Reshaping a nanobody interface with a HesA/MoeB/ThiF family protein

The target is a HesA/MoeB/ThiF family protein from the Terrabacteria group, possibly a single domain of it: MLAERYQRNLGTITLEENRRLKDFRVCVIGCGGLGGYVIEELARLGIGHIIAVDGDAFQPSNLNRQLFSTEALIGKSKASAACERVHQINSEVEIQARDCFLTEENIESIITDDCHAVVDALDNISARRLLESYCGKKCLPLIHGAIAGWHGQVGVIMPGDKLFDQLYPKDAEKGVEQETGNPSFTPAVIASMEVAETLKVLLAKPGILRNKLLTIDLLEQEYDIIEL

The starting binder is a 122-residue nanobody: QVQLQESGGGLVQPGGSLRLSCAASGFKLIFFPMSWVRQAPGEGREWVSDIYGLEGVTYYADSVKGRFTIARDNVKNTLYLLMDSLKSDDTAVYYCARGLRAGDYDDPNIYWGQGTQVTVSS

Modelled complex:
Amino acid sequence: MLAERYQRNLGTITLEENRRLKDFRVCVIGCGGLGGYVIEELARLGIGHIIAVDGDAFQPSNLNRQLFSTEALIGKSKASAACERVHQINSEVEIQARDCFLTEENIESIITDDCHAVVDALDNISARRLLESYCGKKCLPLIHGAIAGWHGQVGVIMPGDKLFDQLYPKDAEKGVEQETGNPSFTPAVIASMEVAETLKVLLAKPGILRNKLLTIDLLEQEYDIIEL
Amino acid sequence: QVQLQESGGGLVQPGGSLRLSCAASGFKLIFFPMSWVRQAPGEGREWVSDIYGLEGVTYYADSVKGRFTIARDNVKNTLYLLMDSLKSDDTAVYYCARGLRAGDYDDPNIYWGQGTQVTVSS
């Protein structure tokens, strides 16, 4: 019998599919603007195991958009706050906080062979390239999302795919070309789409955004799927 | 349907300034790697500058660093090259491109504009 907390999932997914969620392990890289919503929504769906990775602490500038941020949590670990939040939402979810930045040296200890999917909730290109390369090597699906101002993008990187070679042809440090802002709503929208793609990958649903980029302009309400 | 159209070239004296524009249609330029490339008479193509990704990461050739600025206006879907302190060596046809990868000017997946002439002479 499915617990009452999950009964509203039925109709979107089947009873058998919902029962499988407890057996999945998802690694979420980043616990900020995108990552907070991703972790929250995976926990509410009932994904059995979450690894939450972020080496950063909350700053006042995060309060406008980062779901787990509060005035009381300024200066506190984002990964630890994610862990505490998930425990308050759903005690059946096992969450591990990794209070660190992803590196070549630690990635194997963080993203272990028992992971089923990895979610990119990062804000820098070099870490994304490291993640893509590692996931390809370990045959792990990687769900990508990124935002700037009113714009966002989502895609699914299956093992062997080279999405970032098409989007970021050179190694790059994080740059600031113009002030686009990071409002509260864009990360929420893109993170929810990342979660939907994650669920499709885990449950082997058709129509994942593989070799595609879903692009979103919230100001003009324009939504496109670009074939890559 | 993907189209790139440059404008803003012209004749300018050494030390002068120009702003080149590249109007994009059929796609939103913010989602793609965008570049400026130039070709002087009788020379091969020379990469000038890039802007990548939603993050807007920029790169410049050593020959133009500190003098040129790549920018984009995502509302107008237009790429810019702001050129200051122009020298005679900057004389070239300037092209904008989508999808250029390091040194691979012959990739059939690159979309090119028609180019705009910049001439720097006294």

Numbering runs sequentially along each chain, without an antibody scheme. Every structure here is a computed model, and every outcome a prediction drawn from such models rather than a measurement.

The site spans target strands, helices and loops. The nanobody's CDR1 lies against strand residues including His151, Thr215 and Asp217. Its CDR2 reaches from target Ala146 and Ile147 to helical Arg128 and the loop from Tyr168 to Gly175. Each round makes swaps in the current lead, the best nanobody so far.

Round 1 swaps Glu55 to Met in CDR2 and Leu100 to Ile in CDR3. Carrying both, the modelled complex appears less stable than the starting one. Glu55 forms a salt bridge with target Arg128 and a hydrogen bond to target Tyr168, while Leu100 only grazes target Pro169. The variant cannot be placed reliably, but methionine's lack of a carboxylate is a plausible cause.

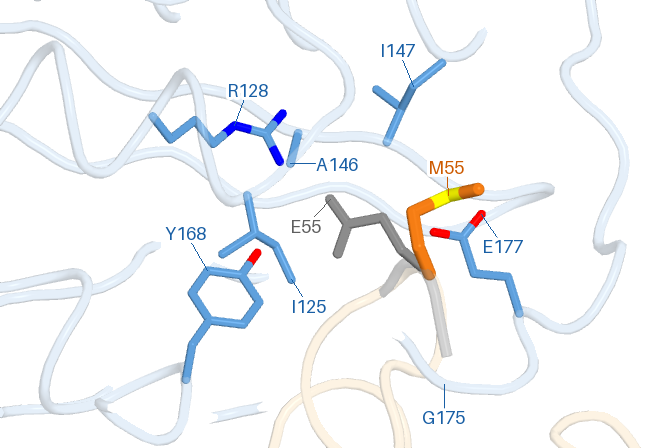
Glu55 to Met near target Arg128 and Tyr168, with the old side chain gray, the new one orange and target residues blue. These views use one predicted model apiece and draw its polar contacts as dashes; the text goes by what most predictions agree on, which may be fewer bonds.

Round 2 swaps Phe31 to Ser in CDR1. Basically, this pushes predicted binding downward. The phenyl ring rests against target His151, Gln153 and Thr215. No dependable structure emerges for serine, which is probably too small and polar to cover that surface. The starting design remains the current lead.

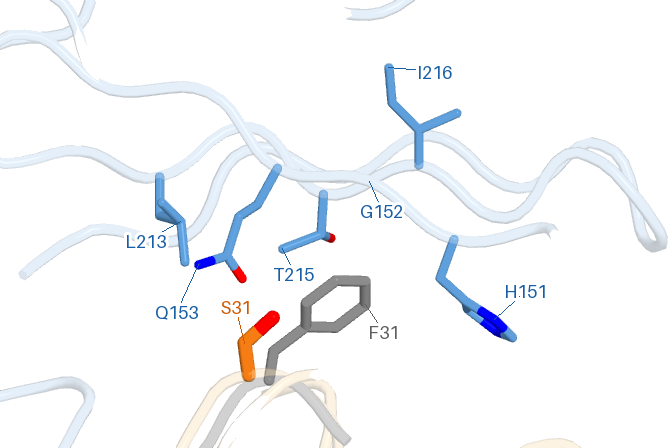
Phe31 to Ser beside target His151, Gln153 and Thr215.

Round 3 swaps Gly99 to Arg in CDR3. The change greatly helps predicted binding and gives a new lead. Neither residue holds a steady contact with the target, so direct contacts do not explain the gain. Elsewhere, binder Tyr59 picks up packing against target Pro169 and a hydrogen bond to Asp171, binder Val75 meets target Leu219, and binder Leu54 leaves target Gly152. Replacing a flexible glycine may steady CDR3 and adjust how the nanobody sits.

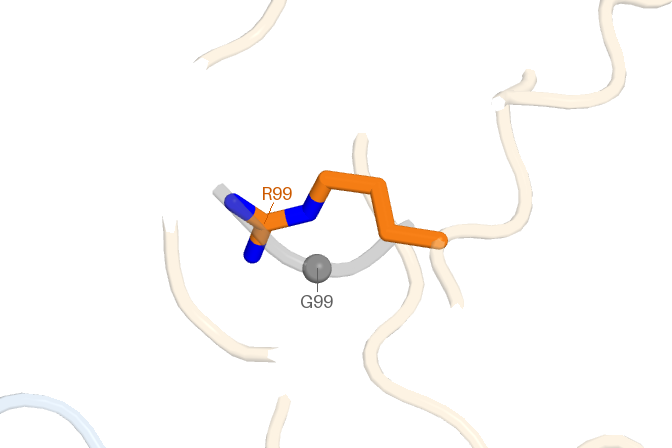
Gly99 to Arg, with no target residue near enough to draw.

Round 4 swaps Lys28 to Arg in CDR1 and Leu54 to Phe in CDR2. With this pair, the modelled complex appears more stable than the current lead's, and both swaps are kept. Arg28 retains lysine's salt bridge to target Asp217 but not the one to Glu222. Phe54 keeps leucine's contacts with target Ala146, Ile147 and Gln153 and extends to Ala148, His151 and Gly152. The broader ring may help, though neither swap is tested alone.

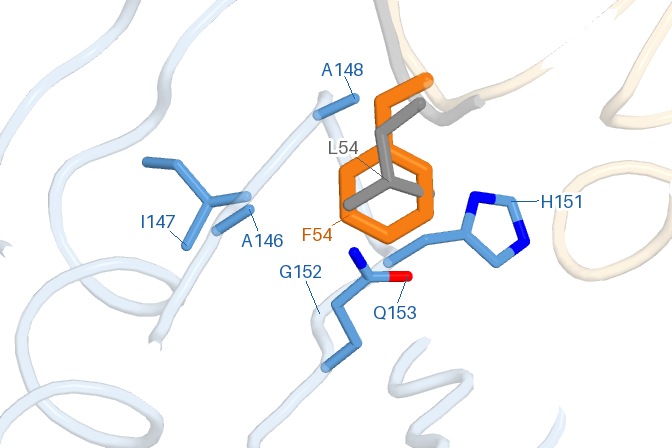
Leu54 to Phe among target Ala146 to Ala148 and His151 to Gln153.

Round 5 swaps Tyr52 to Ile and Val57 to Glu, both in CDR2. Together they push predicted binding sharply downward and are dropped. In the current lead, Tyr52 lies against target Tyr168 and Pro169, and Val57 against target Ala172 and Gly175. The variant's placement is uncertain; losing a ring and putting charge against small loop residues could each be costly.

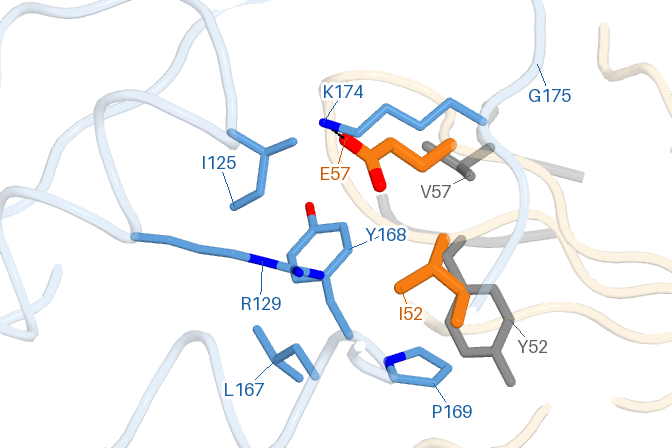
Val57 to Glu and Tyr52 to Ile near target Tyr168, Pro169 and Gly175.

Round 6 swaps Tyr52 to Phe and Val57 to Tyr. The change badly hurts predicted binding, so the current lead stands. Phe52 preserves the packing against target Tyr168 and Pro169, and Tyr57 gains a hydrogen bond to the backbone of target Ile125. However, binder Glu55 loses its packing against target Ile125 and Tyr168 and its backbone hydrogen bond with Val176. Bulk at position 57 may buy a new contact by displacing a neighbour.

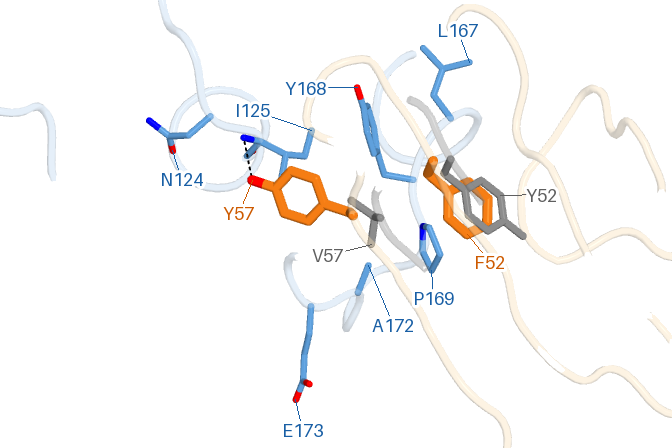
Val57 to Tyr and Tyr52 to Phe near target Ile125, Tyr168, Pro169 and Ala172.

Round 7 swaps Gly53 to Ile, Glu55 to Val and Tyr59 to Arg, all in CDR2. Carrying these, the modelled complex appears far less stable than the current lead's. Ile53 adds packing against target Leu167 and Tyr168. But Val55 gives up the salt bridge to target Arg128 and the hydrogen bonds to Tyr168, Val176 and Glu177, while Arg59 loses tyrosine's hydrogen bonds to target Asp171 and Ala172. The extra nonpolar contact seems a poor trade for this polar network, and none of the swaps is kept.

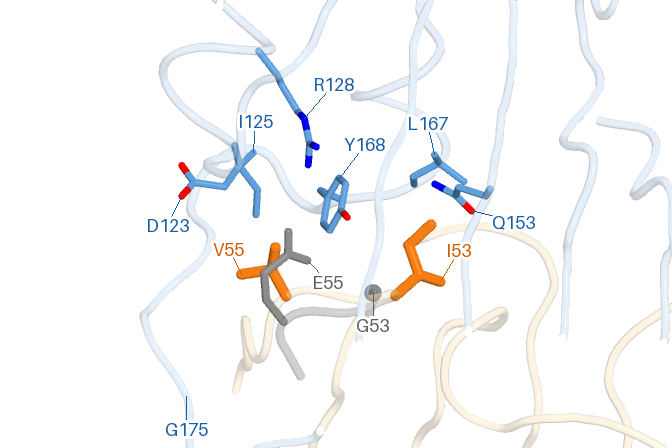
Glu55 to Val and Gly53 to Ile near target Arg128, Leu167 and Tyr168.

Round 8 swaps Gly56 to Arg in CDR2. This drives predicted binding steeply downward and is discarded. Gly56 pairs backbone to backbone with target Val176, whereas arginine only brushes target Glu177 and Glu179. Binder Glu55 also loses its backbone bonds to target Val176 and Glu177. Glycine probably permits a close approach of the two backbones, worth more than a positive charge near acidic residues.

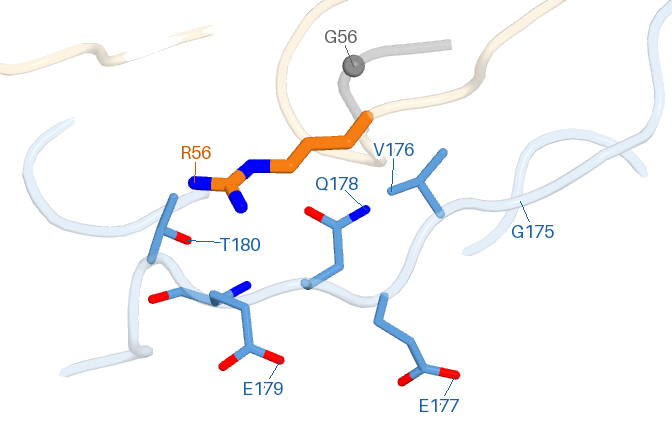
Gly56 to Arg beside target Val176, Glu177 and Glu179.

Round 9 swaps Phe31 to His, Val57 to Thr and Tyr59 to Trp. The combination strongly hurts predicted binding and is set aside. His31 hydrogen bonds to target His151 but loses Ile216. Thr57 trades target Gly175 for Tyr168. Trp59 lies against target Tyr168, Pro169 and Ala172 without tyrosine's hydrogen bonds, and binder Glu55 again loses its backbone bond to target Val176. Even similar side chains can rearrange an interface, though no single swap can be blamed here.

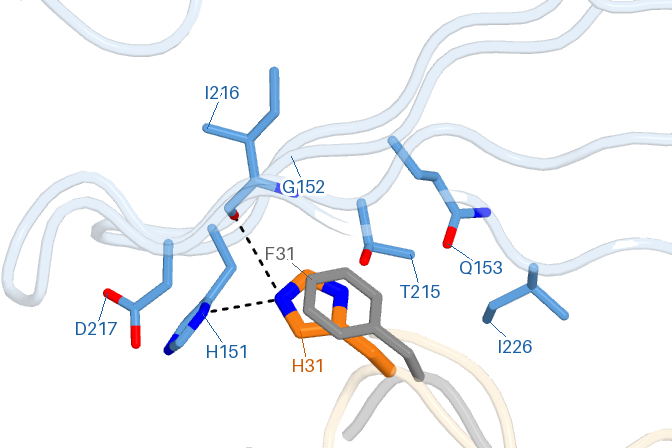
Phe31 to His beside target His151, Thr215 and Ile216.

Round 10 swaps Val57 to Gln. With glutamine, the modelled complex appears far less stable, and the current lead stays. There is no trustworthy structure to inspect, but this swap isolates position 57. A compact, nonpolar side chain seems to suit target Ala172 and Gly175, which also fits the rounds containing glutamate, tyrosine and threonine here.

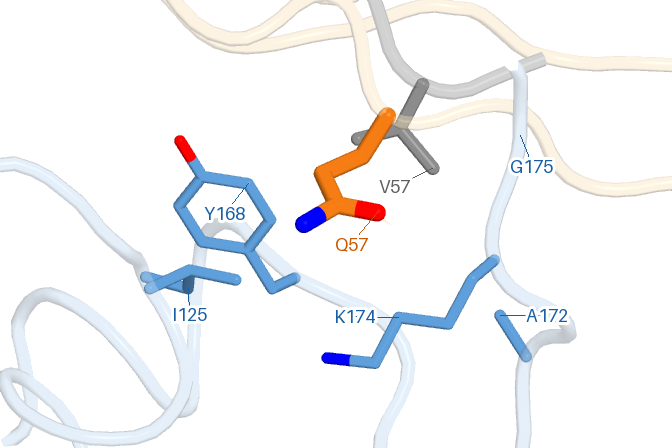
Val57 to Gln near target Ala172, Lys174 and Gly175.

Round 11 swaps Phe31 to Leu in CDR1, plus Leu100 to Asn and Arg101 to Leu in CDR3. Basically, the trio pushes predicted binding far downward and is dropped. In the current lead, Phe31 covers target His151, Thr215 and Ile216, Leu100 touches target Leu228, and Arg101 hydrogen bonds to target Gln166. The swaps remove a ring, a nonpolar side chain and a hydrogen bond donor. Any could matter, and the variant has no reliable placement.

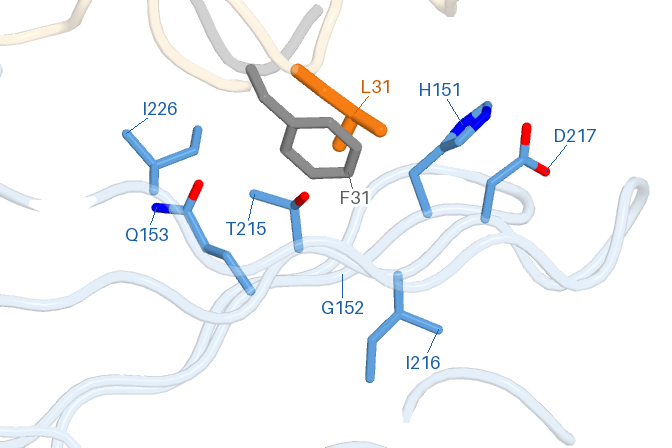
Phe31 to Leu beside target His151, Thr215 and Ile216.

Round 12 swaps Phe54 to Leu and Thr58 to Ile in CDR2, along with Arg101 to Leu. The change severely hurts predicted binding and is not kept. Leu54 loses target His151, and position 58 stays at the fringe of the site. Leu101 still touches target Gln166, but its side chain cannot hydrogen bond. Binder Glu55 also loses packing and its backbone bond to target Val176, so the damage may be spread across both loops.

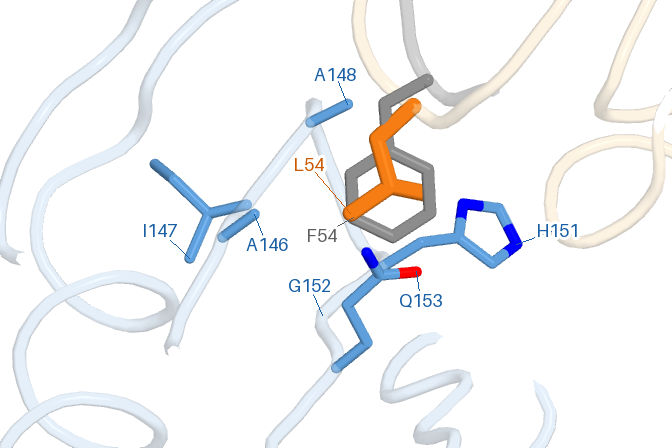
Phe54 to Leu among target Ala146, Ile147, His151 and Gln153.

Round 13 swaps Gly103 to Asp in CDR3. Carrying it, the modelled complex appears about as stable as that of the current lead, which is retained. Glycine has no lasting target contact, while aspartate settles against target Asp165 and Gln166. Meanwhile, binder Arg101 loses its hydrogen bond to target Gln166, and binder Tyr52 leaves target Tyr168. Gains and losses may cancel.

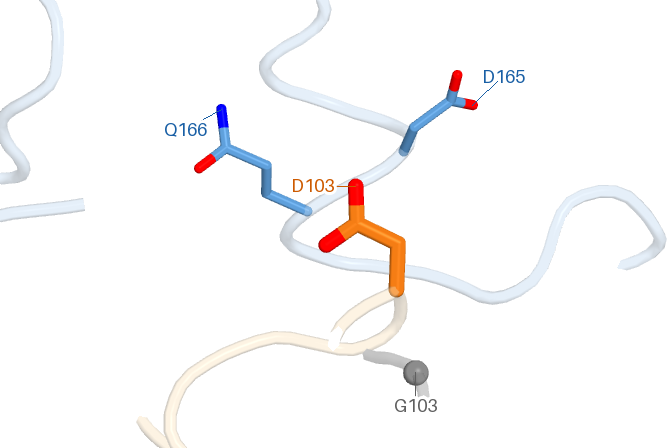
Gly103 to Asp beside target Asp165 and Gln166.

Round 14 swaps Phe54 to Leu, Gly103 to Asp and, also in CDR3, Pro108 to Glu. Together they push predicted binding upward, and all are kept. Leu54 holds target Ala146, Ile147 and Gln153, a smaller patch than the ring covers. Asp103 again meets target Asp165 and Gln166, and neither residue at 108 steadily touches the target. Binder Phe31, Val75 and Arg101 gain packing against target Gly152, Leu219 and Leu228, respectively. Since Asp103 alone is neutral, the benefit presumably involves the other swaps or the combination; the contacts do not settle which.

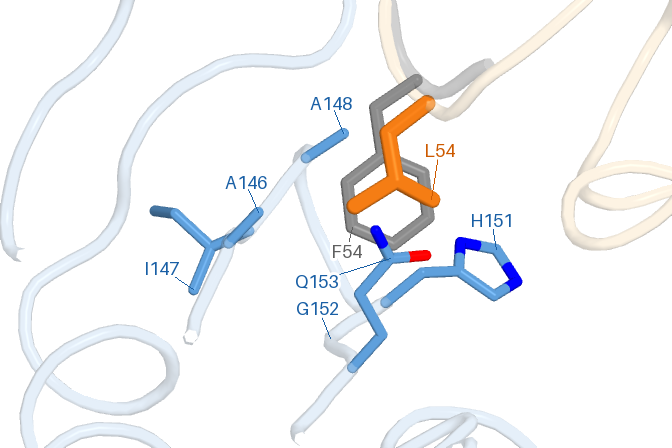
Phe54 to Leu near target Ala146, Ile147 and Gln153.

The round 14 design is the best overall, with a confidently modelled interface and far better predicted binding than the start. It carries Lys28 to Arg, Gly99 to Arg, Gly103 to Asp and Pro108 to Glu, with position 54 back at leucine: QVQLQESGGGLVQPGGSLRLSCAASGFRLIFFPMSWVRQAPGEGREWVSDIYGLEGVTYYADSVKGRFTIARDNVKNTLYLLMDSLKSDDTAVYYCARRLRADDYDDENIYWGQGTQVTVSS

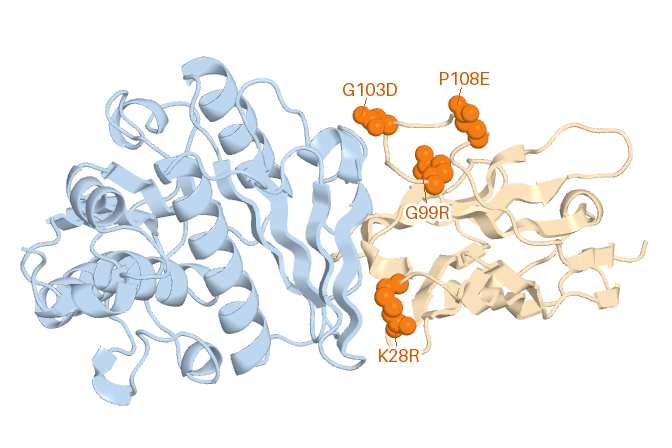
The final complex, with the target pale blue, the binder pale orange and side chains that differ from the start as orange spheres.

Against this target, the predictions favor a binder whose CDR2 fits closely along the loop from target Tyr168 to Glu177. That means an acidic Glu55 facing target Arg128, Gly56 for backbone pairing, a small nonpolar Val57, and Tyr59 for hydrogen bonds to target Asp171 and Ala172. Binder Tyr52 is best left in place, though it is only varied alongside position 57, and position 54 accepts hydrophobic leucine or phenylalanine. In CDR1, they favor Phe31 over the target strands and a positive residue at 28 facing target Asp217. In CDR3, they favor Arg99, the clearest single gain despite its apparently indirect role, with Arg101 retained near target Gln166 and Asp103 and Glu108 taken together with Leu54. They disfavor a small polar residue at 31, bulk at 56, larger or more polar residues at 57, and swaps that win new contacts while loosening those of binder Glu55.